# Editing a minibinder against an LLM class flavin-dependent oxidoreductase

An exposed β-strand poses a chemical problem: its backbone needs hydrogen-bond partners, while the nonpolar and charged side chains around it need different kinds of company. A 71-residue minibinder meets such a site on an LLM class flavin-dependent oxidoreductase from Actinomycetes. Every structure here, like every gain, loss or tie, is computed rather than measured.

Target sequence: RGEHVEYRGQTLTTAGQVDVPGATPPSVLVSALGPLMLRTAGELADGTVTVWTGPEAVDDHIRPTITRAAAAAGRPAPRIVATVIVSVTTDPEGVRQAVADQLGFAAQLPSYRAILDRQGKRGVHETVVAGDETTVAKAVRRYADAGVTELLVGPFGGEREQRRTIETLASLRTETGQPQP

Starting binder: GPFPRIIDFRFFRLSDDRLAVRLRTPDAVYVNVYDIREKRLRVYRFTRDGVRVYDGPASPEALFAVPGALD

A model of the two together, with the target as the first chain:
């Protein structure tokens, strides 16, 4: 029976030993968005994986909170992994609406609602990066400037949009010298 | 360069109550399934040596977690 729910937070934290693909030997990342969990991630883990969190919130909330906690615990600078839905598209508002239609109920989940509220966003679709190749490149740079070391990208849209998105991301990797997977 | 390492995910809505993410890495494919009603995460890790499965209670942000990599 599933009444061992008492380990939800503990199991999440323990099960949150996660290696970002392509990284060096195993590190422990937790999925932390709020102040309490970010403090825990800084004190006890190697970093955080964020979701529904734009680069501005990484810069003004995620990074300062986790970095301060890590420093206070005598730990190295934490890793910040961010997750974002991306679409290279000629119809960015259509893509955002499709995300709202398919994933909008996620904004009702407490932790997702909380991080969206901190950003003044009404739904998850407002975190989507959609537009031309330049728009996507600028967004990737904004995440990097905010301290993100790994970006988990979900290409979204029809087959052509996903292909264009993947090609754009591959081009960005080549320009920076990043090894291809 | 200061550009972040970029890793592809794919998002799926499996049902009204279940979200999934697929992450492809050089070593493995991860499929994470979060059940909103049960508040549980199941992670399938596919490697050349087989499949490892993790299951437990989780918060929704753990949808992008992979055992040994993400929380």
């Amino acid at each position: 029976r599933g009444e061992h729910v008492e380990y939800r937070g503990q199991t999440l934290t323990t099960a949150g030993q996660v290696d970002v693909p392509g990284a060096t030997p195993p590190s422990v990342l937790v999925s932390a968005l709020g102040p309490l969990m970010l403090r825990t991630a800084g004190e006890l883990a190697d970093g955080t994986v964020t979701v529904w969190t734009g680069p501005e919130a990484v810069d003004d909330h995620i990074r300062p909170t986790i970095t301060r906690a890590a420093a206070a615990a005598g730990r190295p600078a934490p890793r910040i992994v961010a997750t974002v839905i991306v679409s290279v598209t000629t119809d960015p508002e259509g893509v955002r609406q499709a995300v709202a239609d398919q994933l909008g109920f996620a904004a009702q989940l407490p932790s997702y609602r909380a991080i969206l509220d901190r950003q003044g966003k009404r739904g998850v679709h407002e975190t989507v990066v959609a537009g031309d190749e330049t728009t996507v490149a600028k967004a990737v740079r904004r995440y990097a400037d905010a301290g993100v070391t790994e970006l988990l990208v979900g290409p979204f849209g029809g087959e052509r949009e996903q292909r264009r998105t993947i090609e754009t991301l591959a081009s960005l990797r080549t320009e920076t010298g990043q090894p291809q997977p | 360069g200061p550009f972040p390492r970029i890793i592809d995910f794919r998002f799926f809505r499996l049902s009204d109550d279940r979200l999934a993410v697929r992450l492809r890495t050089p070593d493995a494919v991860y499929v994470n399934v979060y059940d909103i009603r049960e508040k549980r995460l199941r992670v399938y890790r596919f490697t050349r040596d087989g499949v490892r499965v993790y299951d437990g209670p989780a918060s929704p942000e753990a949808l992008f977690a992979v055992p040994g990599a993400l929380d």

The binder's first strand pairs with the target's strand at L151 and V153, and its loops reach neighbouring surfaces. Each mutant is made from the current lead and compared with it, beginning with the starting binder.

## 1. D8F + R10N

If D8F + R10N is introduced, the predicted verdict for binding is improvement. On the binder's first strand, D8 gives up a salt bridge with target R173, and F8 settles against target V153, P155, I166 and L169. Nearby, R10 only grazes target Q162, and N10 makes no lasting contact. An aromatic ring plausibly suits this nonpolar patch better than a carboxylate, although the edits are not tested separately. This mutant becomes the current lead.

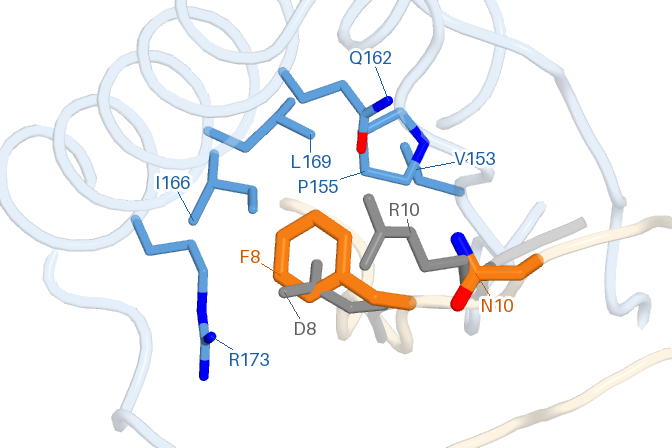
D8F + R10N beside target V153, P155, Q162, I166, L169 and R173, with old side chains gray, new ones orange and target residues blue. These views use one predicted model apiece and draw its polar contacts as dashes; the text counts only contacts that most of the models share.

## 2. L23K + A62N

Following L23K + A62N, predicted binding is reduced. Binder position 23, on the second strand, skims target L152 as either residue, while loop position 62 loses its faint contact with target T13 and S31. The binder shifts, and its R13 and L19 leave target F105. A charge beside a leucine may be unwelcome, but neither edit can be singled out. Both are dropped.

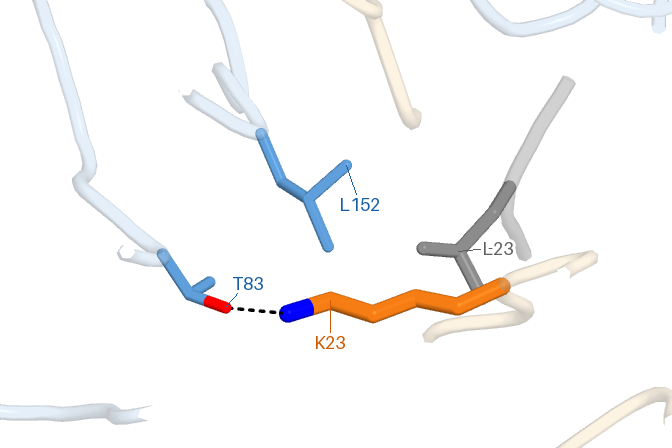
L23K near target T83 and L152.

## 3. R5S + R52G + E61D

For R5S + R52G + E61D, the computed call is worse. On the first strand, S5 keeps the backbone hydrogen bonds to target T149 and L151 but loses arginine's packing against target E150. In the binder's loops, D61 preserves the bonds to target S31 and S111, and position 52 stays out of contact. Lost packing or glycine's extra flexibility could be responsible. The current lead stands.

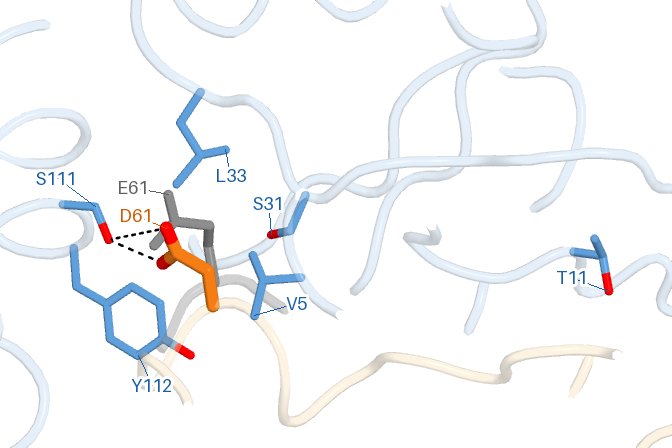
E61D among target S31, L33, S111 and Y112.

## 4. G1S + D16E + L19R + Y54F

With G1S + D16E + L19R + Y54F, the result is a predicted tighter binder than the current lead. On the second strand, R19 retains leucine's contact with target F105 and adds a hydrogen bond to the backbone of target Q102. Arginine suits both jobs, having a hydrocarbon stem and a polar tip.

At the binder's N-terminus, S1 keeps a backbone bond to target R141, loses one to D145 and rests on A144. Binder E16 makes no steady contact, and F54 just brushes target V5. As the binder resettles, its F11 gains target Q102 and F156. Credit belongs to the whole set, which is carried forward.

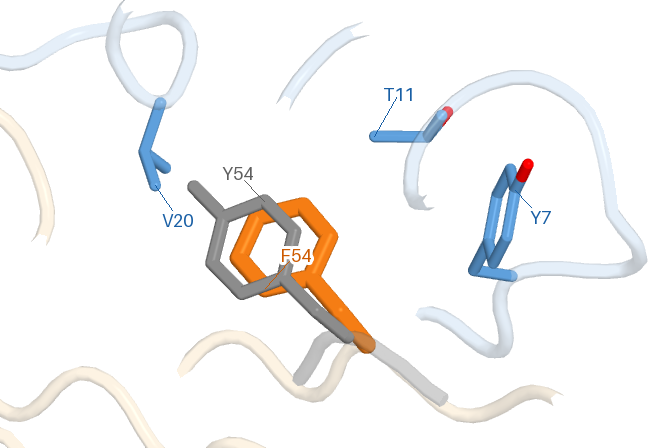
Y54F near target Y7, T11 and V20, with the old binder laid onto the new pose.

## 5. F9Y + F11Y

If the current lead is edited by F9Y + F11Y, it is expected to bind much less strongly. Each edit adds a hydroxyl to a first-strand ring. Y9 retains the contacts with target T83, L152, V153 and G154, but Y11 keeps only target L103, losing Q102 and F156. Burying a hydroxyl without a partner is costly, which may explain the result. Neither edit is kept.

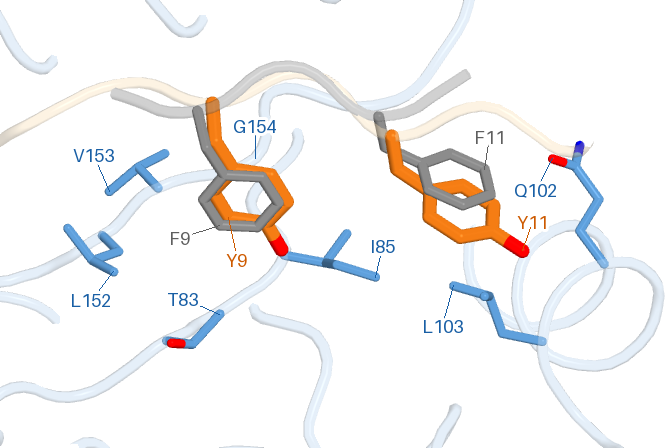
F9Y + F11Y against target T83, Q102, L103, L152, V153 and G154.

## 6. R5I + I6Y + F8L

The binding outlook for R5I + I6Y + F8L is likely strongly negative. In the current lead's first strand, R5 forms a salt bridge with target E150, I6 lies against target V153, L169 and R173, and F8 covers the adjoining nonpolar patch. The mutant cannot be placed reliably, so its contacts are unknown. Changing charge and shape together may disrupt the strand's fit. The set is rejected.

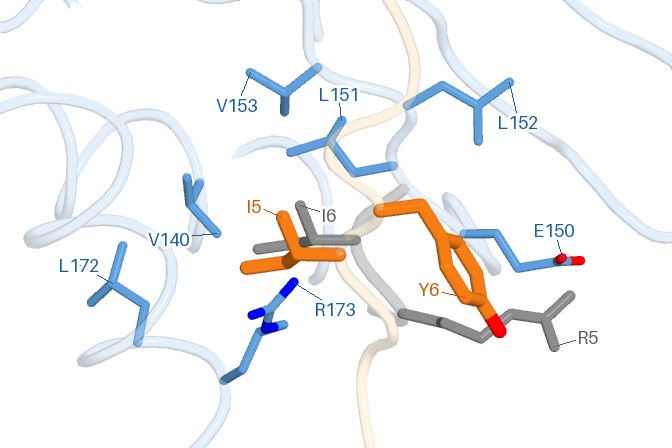
R5I + I6Y near target E150, L151, V153 and R173.

## 7. A58G + A69S

If A58G + A69S is introduced, the modelled verdict is improved binding. Neither loop alanine has a steady target contact, and afterwards only S69 lightly touches target S27. Elsewhere, binder F64 gains target V51, while binder D71 loses its salt bridge with target R79. These contacts do not clearly explain the gain. The mutant becomes the current lead.

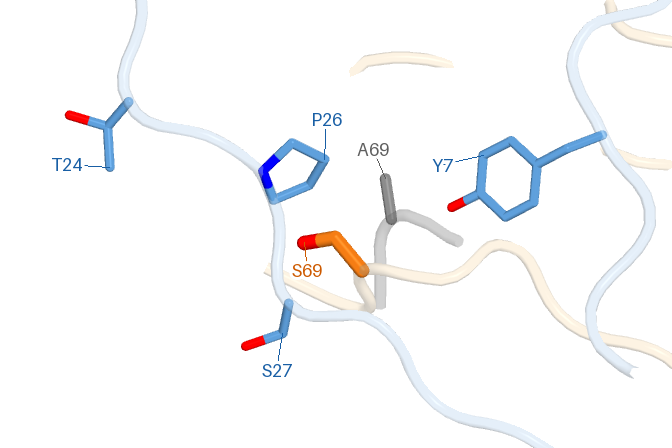
A69S beside target T24, P26 and S27.

## 8. P2D + R13Y + R42A

Following P2D + R13Y + R42A, computed binding is sharply reduced. Near the N-terminus, D2 only grazes target R141 and A144. On the first strand, Y13 lies against target Q102 as arginine did, and position 42 remains off the interface. Binder S1 loses its bond to target R141, and binder F64 leaves target W52. Removing proline may loosen the terminus, though that is not isolated. The edits are discarded.

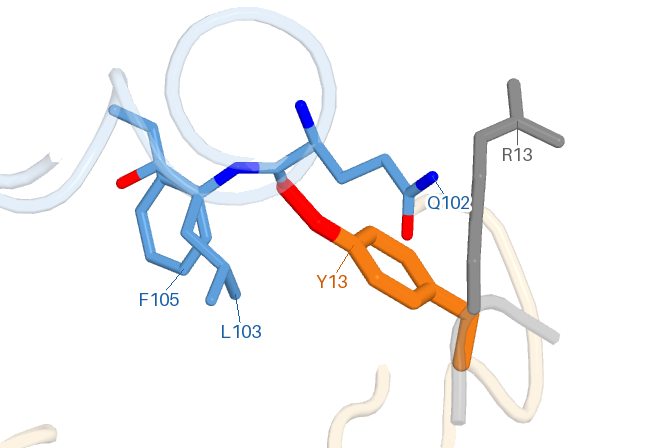
R13Y beside target Q102, L103 and F105.

## 9. P2L + R19Q + P67W + G68L

For P2L + R19Q + P67W + G68L, the predicted call is far worse. In the C-terminal loop, L68 gains packing against target L29, V81 and L152 but forfeits glycine's backbone pairing with L29. Binder W67 finds no steady partner, and L2 makes only glancing contact. Binder Q19 keeps target F105 without the bond to Q102. Replacing prolines and a glycine probably alters backbone shapes that added grease cannot make up for. The current lead stays.

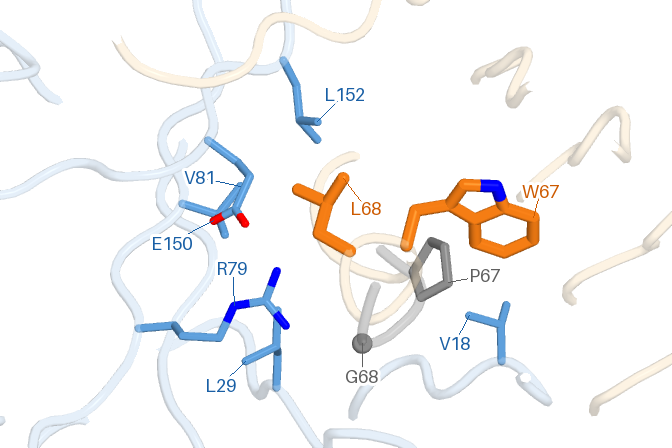
G68L + P67W near target V18, L29, V81 and L152, with the old binder laid onto the new pose.

## 10. F12R + R19L + Y44R

With F12R + R19L + Y44R, the mutant is predicted to bind about as tightly as the current lead. Binder strand positions 12 and 44 have no lasting contact before or after. L19 gives up the bond to target Q102 but lies against target L103 and F105, while binder R13 now bonds to the Q102 backbone. That exchange may explain the tie. The edits are not adopted.

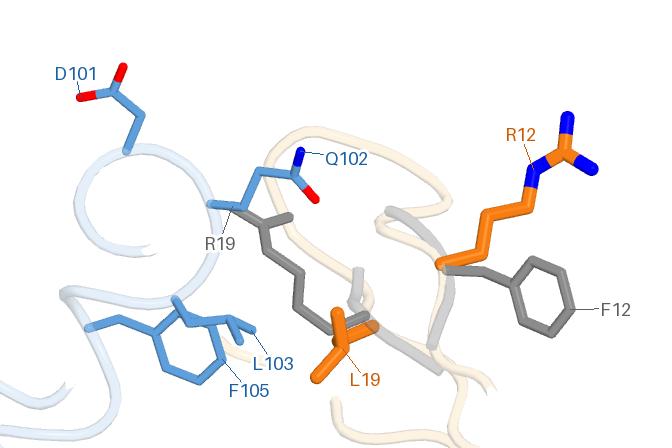
R19L + F12R near target D101, Q102, L103 and F105.

## 11. Y44R + V53T

If the current lead is edited by Y44R + V53T, it is expected to bind far less strongly. Binder R44 remains out of contact. On the fifth strand, V53 skims target E3 and H4, and T53 skims H4 and V5. The binder moves, and its V66 leaves target V49. These small changes hardly explain the loss, but Y44R was part of a neutral set, so suspicion falls on V53T. Both are dropped.

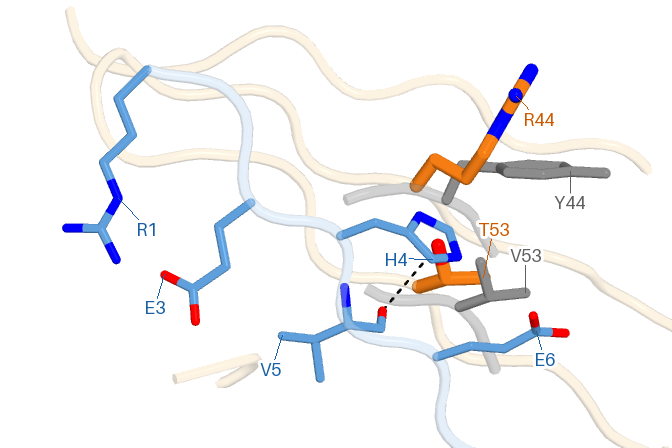
V53T + Y44R with target E3, H4 and V5.

## 12. S1K + P2N + F9N + P60I

The computed binding outlook for S1K + P2N + F9N + P60I is strongly negative. In the current lead, S1 bonds to target R141 and A144, P2 grazes A144, F9 covers target T83 and L152 through G154, and loop residue P60 meets target F105 and L109. No trustworthy placement emerges for the mutant. Swapping the central ring for a small amide is a plausible cause, though unproven. Nothing is carried forward.

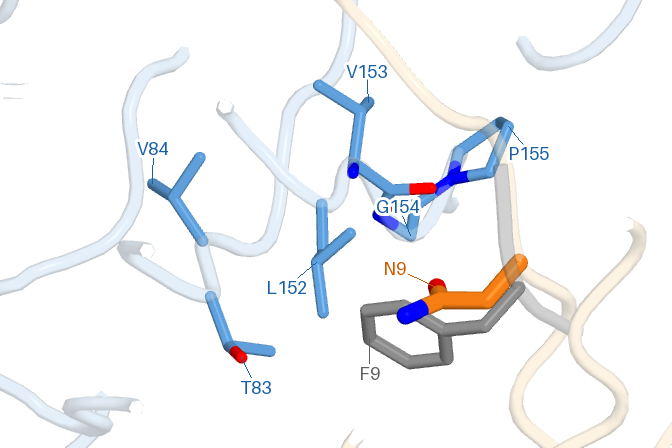
F9N among target T83, L152, V153 and G154.

## 13. R19L + V53T

If R19L + V53T is introduced, the predicted verdict is severe impairment. Binder L19 keeps target F105 but loses the bond to Q102, and T53 has no steady contact. Binder F11 and R13 also leave target Q102. R19L appeared in a neutral mutant, whereas both mutants carrying V53T fare badly. Valine may support the binder's own fold in a way that polar threonine cannot. The current lead is retained.

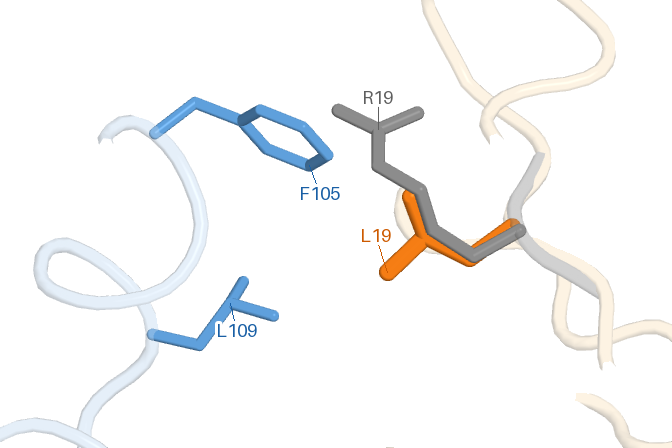
R19L near target F105 and L109, with the old binder laid onto the new pose.

## 14. R5D + I36E + F54Y + A62E

Following R5D + I36E + F54Y + A62E, modelled binding is greatly reduced. Binder D5 keeps its strand pairing and gains a salt bridge with target R173, but brings negative charge close to target E150. In a binder loop, E36 abandons isoleucine's contact with target F105. Binder Y54 stays out of contact, and E62 only brushes target A15. Repulsion and lost nonpolar packing could both contribute. The set is rejected.

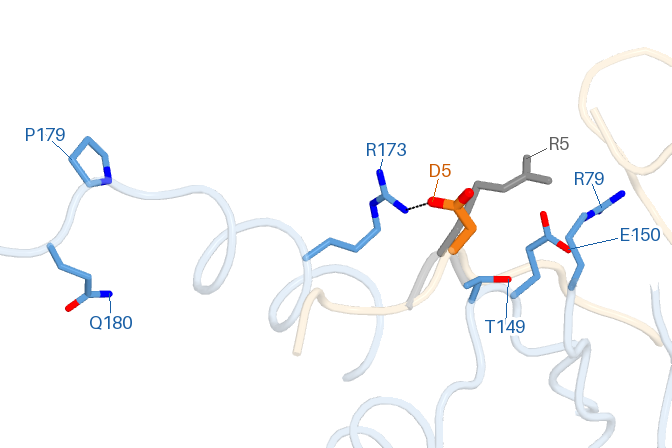
R5D among target R79, T149, E150 and R173.

## 15. D27R + V29I + Y44R

For D27R + V29I + Y44R, the computed call is better. Loop residue D27 has no steady contact, whereas R27 hydrogen-bonds to the backbone of target T24, a job suited to a long donor side chain. Binder strand residues I29 and R44 remain off the interface. With the binder repositioned, its E61 adds contacts with target S111 and Y112. The new bonds may account for the gain, and all three edits are kept.

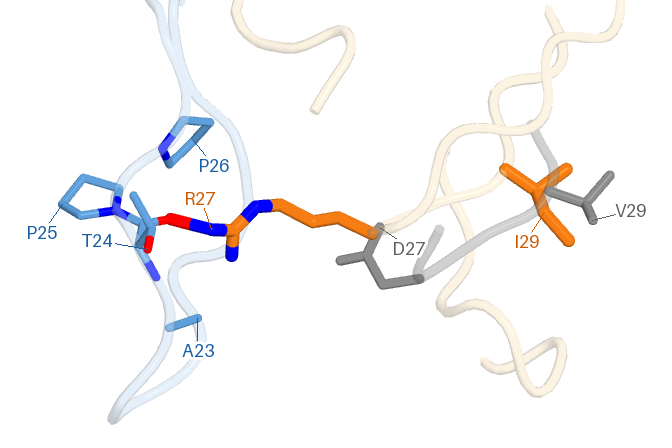
D27R + V29I near target A23, T24, P25 and P26.

## What this target wants from a binder

The best design is mutant 15, which also carries the edits of mutants 1, 4 and 7. Its interface is confidently modelled, and its predicted binding is far better than the starting binder's.

Final binder: SPFPRIIFFNFFRLSEDRRAVRLRTPRAIYVNVYDIREKRLRVRRFTRDGVRVFDGPGSPEALFAVPGSLD

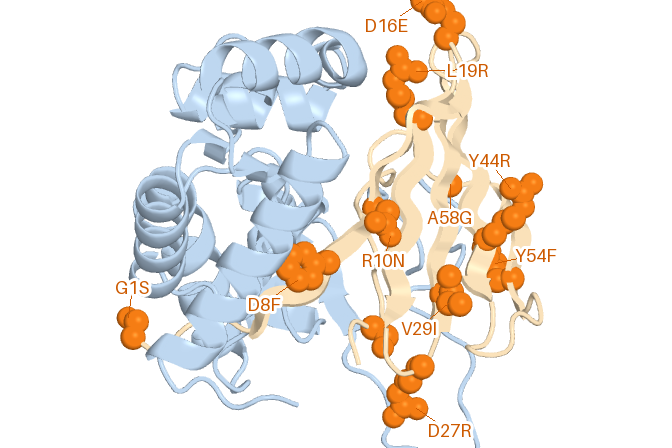
The whole final complex, with the target pale blue, the binder pale orange and side chains that differ from the start as orange spheres.

The predictions favor a binder strand whose positions 5, 7 and 9 pair with the backbone of target T149, L151 and V153. Nonpolar side chains surround that pairing: binder F3, P4, I6 and F8 face the target's helices, I7 and F9 cover its strand, and F11 meets its L103 and F156. Binder Y34 and I36 cover target F105, while F64 and L70 extend the packing across the target's sheet.

At the edges, the predictions favor long polar side chains: binder R5 beside target E150, R19 and R27 reaching target backbone, and E61 at target S111. Position 19 can also take leucine in some settings.

They disfavor mutants that put polar groups at binder positions 9, 11, 36 or 53, shorten R5, or replace P2 or G68. Because the edits come in groups, these preferences are inferences about individual positions.